The target is the bacterial putative regulatory protein SAMEA3545267_00532.

Target sequence, possibly a single domain of the protein: MKLINIGYGNLISSERMISVVSPDAAPIKRMVQDAKDKGTLIDASCGRKTKAVIFTDSGYIVLSALQPETIANRANGKEENSDKIIERKNSDEE

Starting nanobody, numbered sequentially along the chain: QVQLVETGGGLVQAGGSLRLSCAASGSTSNIIFIGWFRQAPGKEREFVATILPPLDTPYYADSVKGRFTISRDNGKNMVYLQMHSLKPEDTAIYYCAAMVLGELGYAYDFEYWGQGTQVTVSS

All structures here were computed, as was every verdict on whether a mutation strengthened, weakened or maintained binding; nothing was measured.

The first round made L52Y+P53V in the nanobody's CDR2. L52 had rested against F55, on a strand of the target, while P53 had no consistent contact. The pair was predicted to boost binding, and it became the parent sequence. Y52 kept the contact with F55, reached the target's helical M31 and hydrogen-bonded to its S19, whereas V53 stayed off the target. Elsewhere, binder L101 settled on S19 and the backbone of binder L104 bonded to target N76. Binder residues I32, F37 and F47 lost their contacts with S19, P27 and R30 respectively, and binder K65 came near the like-charged R30. The tyrosine's longer reach may have helped, but so may a change in loop shape on removing the proline, and this round could not separate the two.

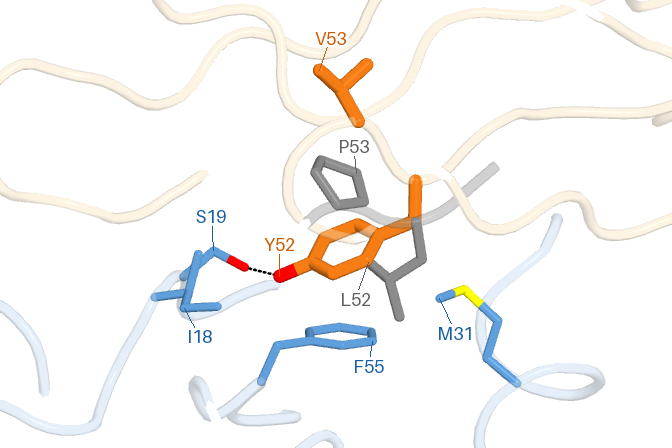
L52Y+P53V near target I18, S19, M31 and F55, with old side chains in gray, new ones in orange and target residues in blue. The close-ups each come from a single predicted structure, whose polar contacts are dashed; a bond that most other predictions lack is treated as absent in the text.

Next came M99Y in CDR3, where the parent's methionine only grazed target V21 and A25. The mutation was predicted to destabilize the complex and was dropped. The tyrosine variant could not be placed on the target with confidence, so its contacts were unknown. A flexible methionine plausibly fitted beside these small nonpolar residues more easily than a rigid ring with a polar tip.

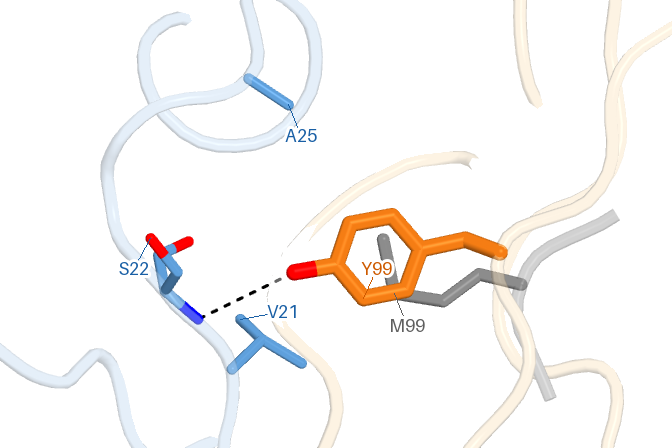
M99Y shown with target V21, S22 and A25.

The third round combined L104T+A107F, both in CDR3. Each original residue had hydrogen-bonded through its backbone, L104 to target N76 and A107 to the backbone of target V20 and S22. Predicted binding diminished sharply, and the parent sequence was kept. No reliable pose emerged. Backbone pairing requires two chains to lie close together, which a phenyl ring at 107 might have prevented, although the threonine could also have contributed.

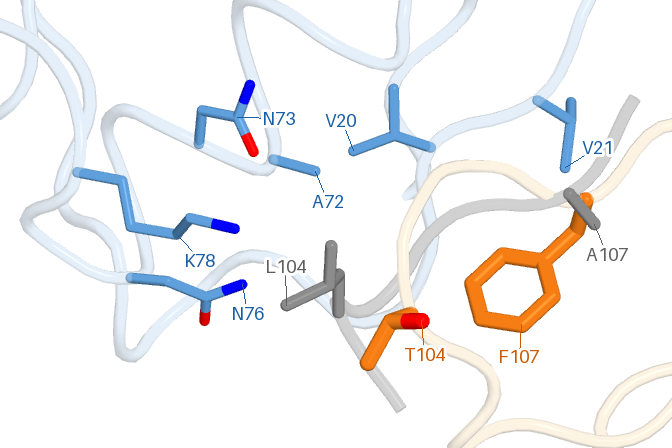
L104T+A107F with target V20, V21, A72, N73, N76 and K78.

Y52F removed the hydroxyl from the CDR2 tyrosine, which had bonded to target S19 and lain against M31 and F55. Binding was predicted to be essentially unchanged, so Y52 stayed. The phenylalanine touched target I18 and F55 and could make no side-chain hydrogen bond. The bond to S19 therefore seemed to be worth little, or was offset by the new nonpolar contact.

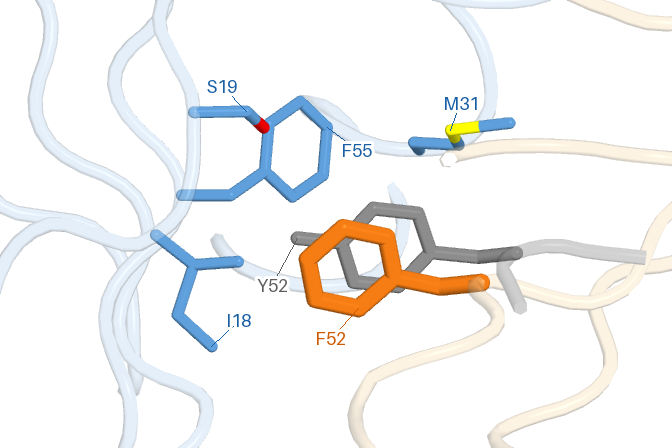
Y52F among target I18, S19, M31 and F55.

In round five, G105L added a side chain to a CDR3 glycine whose backbone paired with that of target V20. The complex was predicted to be about as stable as before, and the mutation was not adopted. L105 preserved the backbone bond without gaining any packing of its own. Binder F37 regained target P27, and binder K65 moved away from R30. Position 105 apparently worked through its main chain and had room for a side chain that contributed little.

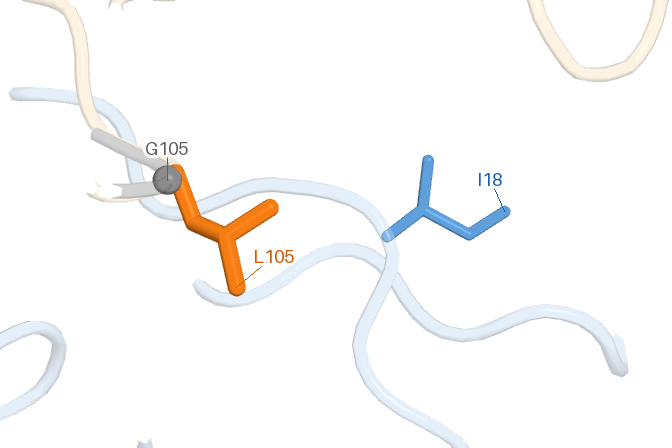
G105L beside target I18.

Y52L+D56G restored the original leucine in CDR2 and removed a nearby acidic side chain. Y52 had engaged target S19, M31 and F55, while D56 had made no lasting contact. Together they left predicted binding about level, and the parent sequence stood. L52 touched only F55, and G56 remained away from the target. Binder I32 returned to S19, the K65 approach to R30 disappeared, and binder L104 lost its bond to N76. This cast doubt on the tyrosine as the source of the first round's gain. V53 may have mattered more, although D56G could have masked a loss.

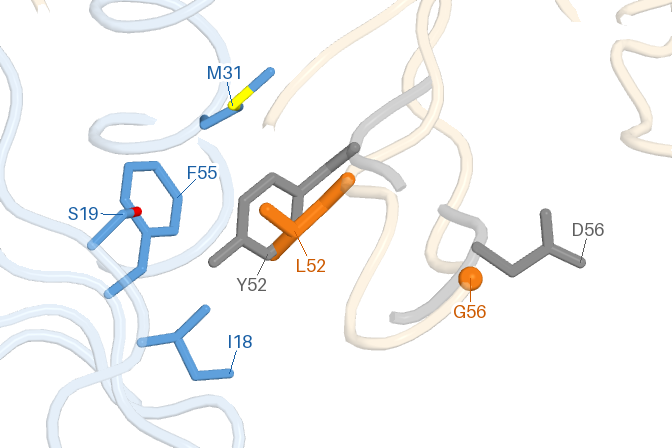
Y52L+D56G near target I18, S19, M31 and F55.

The seventh round tried F110I, late in CDR3, where the phenylalanine lay on P27 of a target helix. It made no appreciable difference to predicted binding and was set aside. Isoleucine covered the same proline, and the binder's framework residue F47 picked up target R30. Nonpolar contact seemed sufficient here, with no need for an aromatic ring.

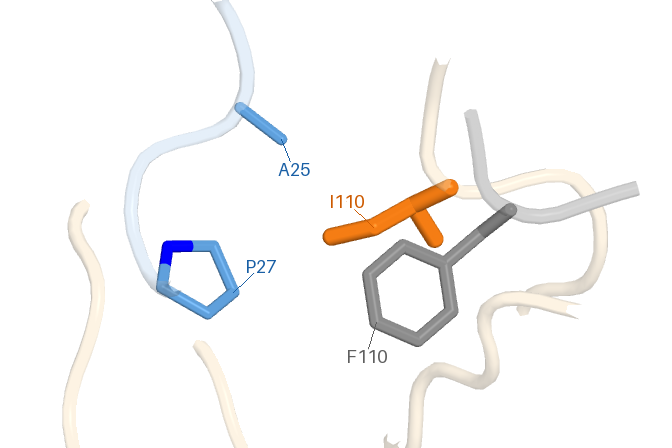
F110I with target A25 and P27.

A107Y changed, on its own, the CDR3 alanine that paired with the backbone of target V20 and S22. This was predicted to diminish binding, so alanine was retained. The model gave no trustworthy placement for the variant. With position 104 untouched, the result showed that a ring at 107 was enough to do harm, probably by crowding the target strand against which the loop lay.

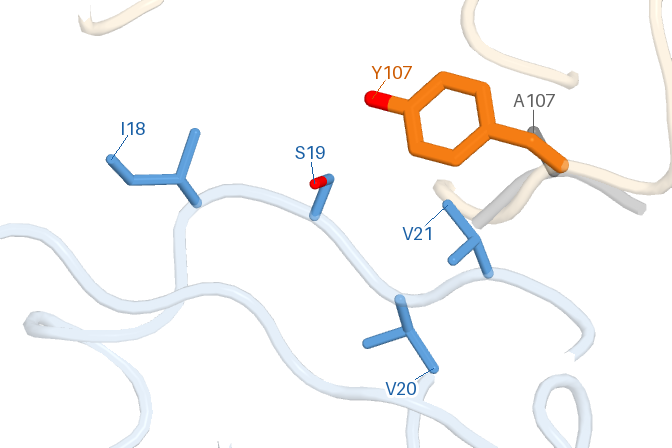
A107Y alongside target I18, S19, V20 and V21.

Round nine moved to CDR1 with F33W. The phenylalanine had sat in a hydrophobic patch formed by the target's helical I28 and M31 and its strand residue F55. Tryptophan was predicted to destabilize the complex and was not carried forward. The binding pose was again uncertain, so any explanation was tentative, but the larger indole may have exceeded the space between helix and strand.

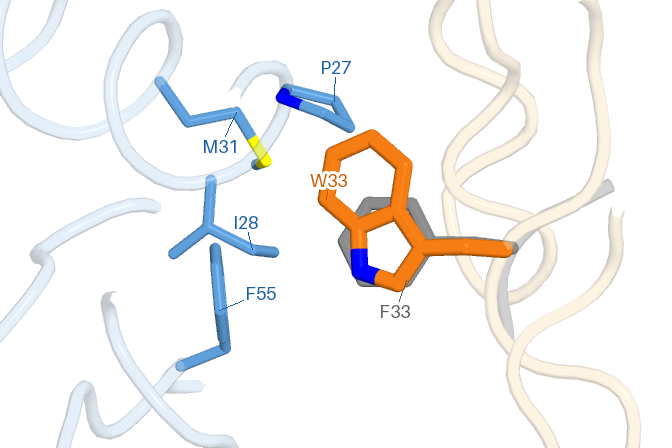
F33W with target P27, I28, M31 and F55.

F33L put an aliphatic side chain in place of the same ring, which touched target I28, M31 and F55. A large boost in binding was predicted, and this variant became the parent sequence. L33 kept I28 and M31 but no longer reached F55. Meanwhile, binder I32 regained target S19, and framework residues F37 and F47 regained P27 and R30 respectively. Taken with the tryptophan result, this suggested that even phenylalanine had been too bulky, and that leucine let the surrounding surface settle against the target.

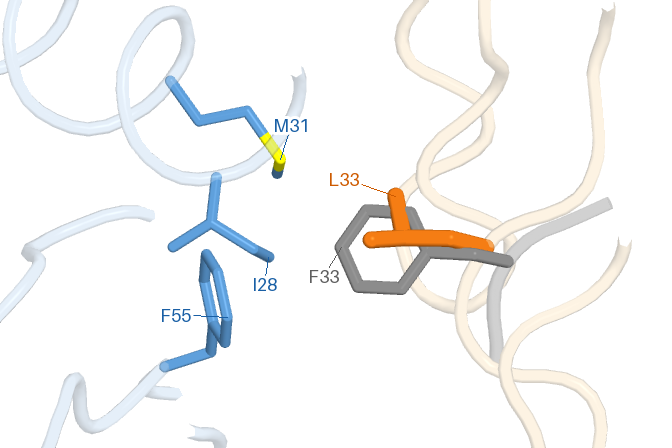
F33L facing target I28, M31 and F55.

The following round paired M99F+A107M in CDR3. In this parent, M99 packed against target V21 and I28, and A107 still held its backbone bonds to V20 and S22. The combination was predicted to destabilize the complex severely and was discarded. F99 merely brushed A25, while M107 made only glancing contact with V20, V21 and S22 in place of the hydrogen bonds. Framework F47 gained target A26. The added bulk had probably lifted CDR3 from the strand. Both positions had already fared poorly with tyrosine, so neither mutation could take the blame alone.

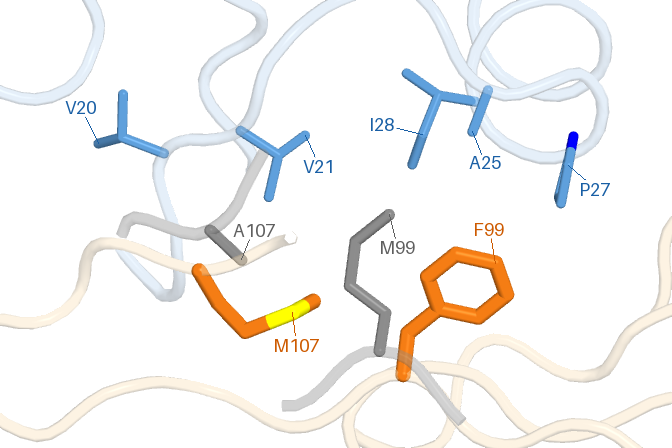
M99F+A107M with target V20, V21, A25, P27 and I28.

In round twelve, I32H replaced the CDR1 isoleucine that leaned on target S19. The histidine was predicted to stabilize the complex and joined the parent sequence. H32 hydrogen-bonded to S19 and packed on F55, the target residue that position 33 had given up. Farther off, binder F47 touched A26, L104 packed on N76 and Y106 bonded to E69. Histidine likely suited this spot because its ring offered both a polar partner for the serine and a flat face for the phenylalanine.

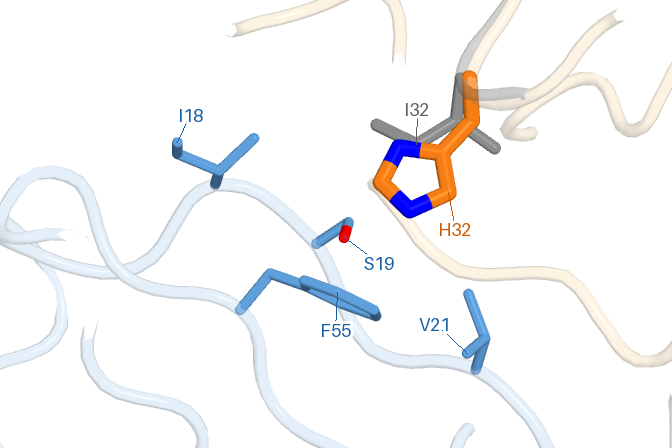
I32H near target I18, S19, V21 and F55.

G102N altered a CDR3 glycine that had no persistent contact with the target. Predicted binding held steady, and the glycine was left in place. Asparagine found no partner either, consistent with a position lying outside the interface.

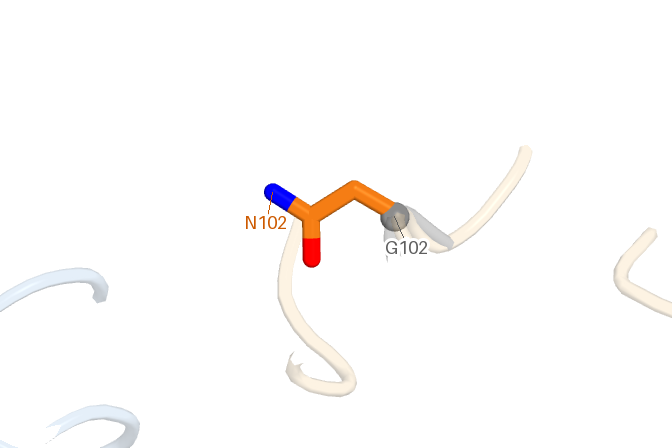
G102N, with no target residue close enough to be drawn.

Y108V exchanged a CDR3 tyrosine that packed on target S22 and P68 and hydrogen-bonded to the backbone of E69. The predicted effect was to diminish binding, so the tyrosine was kept. Valine scarcely reached S22 and lost the other contacts, and the neighboring binder residue Y106 also lost its bond to E69. The short side chain presumably could not span the distance to the target helix carrying P68 and E69.

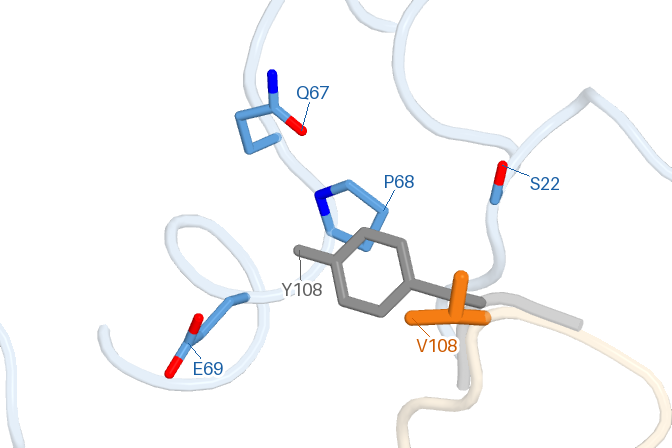
Y108V with target S22, Q67, P68 and E69.

Round fifteen made A107L at the CDR3 alanine bonded to the backbone of target V20 and S22. Leucine was predicted to diminish binding greatly and was rejected. It kept the bond to V20 and packed on V21, but the bond to S22 was gone. Binder H32 shifted its packing from F55 to S19, binder T50 lost P27, and binder M99 lost I28. The new hydrophobic contact seemed to come at the price of displacing the nanobody. Every larger residue tried at 107, alone or in a pair, had fared worse than alanine, which pointed to a lack of room.

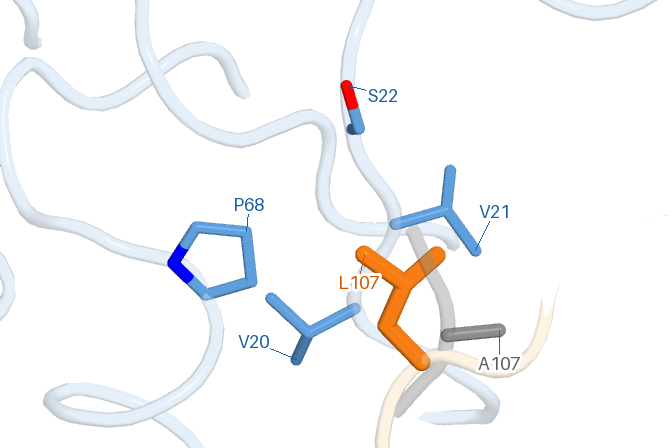
A107L against target V20, V21, S22 and P68.

P54A+E103P removed a proline from CDR2 and introduced one into CDR3. P54 had touched target I18, and E103 had no regular partner. The predicted stability of the complex was much the same, and the parent sequence was unchanged. A54 still reached I18 and P103 stayed clear of the target, although binder Y108 lost its bond to the E69 backbone. Both positions appeared tolerant, unless their effects cancelled.

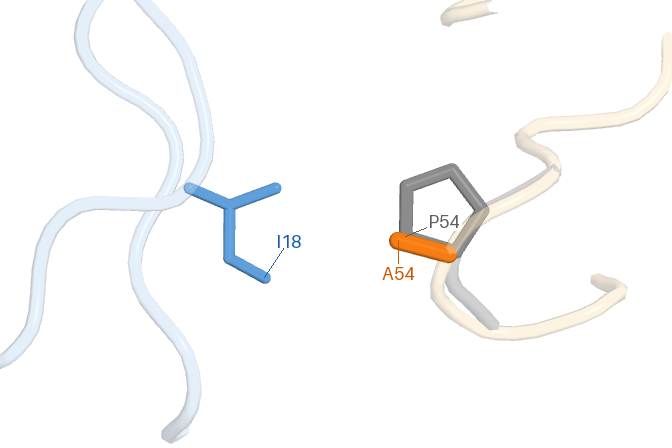
Close-up of P54A with target I18.

The best design overall was the one from round twelve, carrying I32H+F33L+L52Y+P53V. It was predicted to bind far better than the starting nanobody, with a confidently modelled interface.

Final sequence: QVQLVETGGGLVQAGGSLRLSCAASGSTSNIHLIGWFRQAPGKEREFVATIYVPLDTPYYADSVKGRFTISRDNGKNMVYLQMHSLKPEDTAIYYCAAMVLGELGYAYDFEYWGQGTQVTVSS

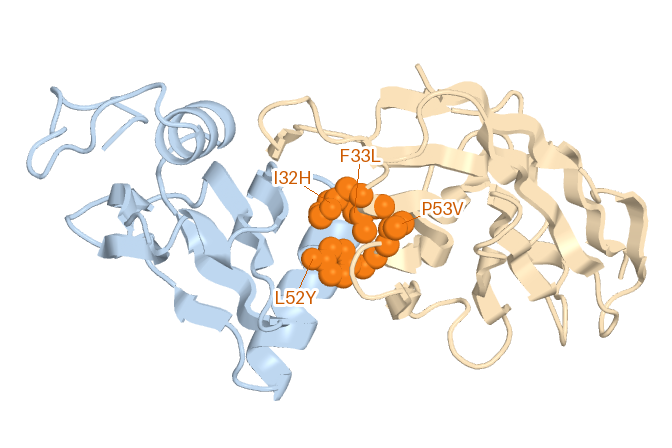
The whole final complex, with the target in pale blue, the binder in pale orange and the side chains that differ from the start as orange spheres.

Against this target, the predictions favored a CDR3 lying tightly along V20 to S22, held by the backbones of binder G105 and A107. Position 105 accepted leucine, but 107 did best as alanine. Flexible methionine was preferred at 99, against target V21 and I28. Tyrosine at 108 reached target P68 and E69, as did Y106, which was never varied.

On the target's I28, M31 and F55 patch, the predictions favored a moderate aliphatic side chain at binder position 33. Histidine did well next to it at 32, serving both S19 and F55. Positions 52 and 110 appeared to need only nonpolar contact, with target F55 and P27 respectively. V53 was worth keeping, though its contribution was never isolated. In the final model, framework F37 and F47 also covered P27, binder Y59 lay on R30, M31 and D34, and binder D62 formed a salt bridge with R30, but none of these was tested by mutation.

The changes to avoid were aromatic rings at 33 and 99, bulk at 107 and a short side chain at 108. Mutations at 54, 56, 102 and 103 brought no predicted gain in the combinations tried.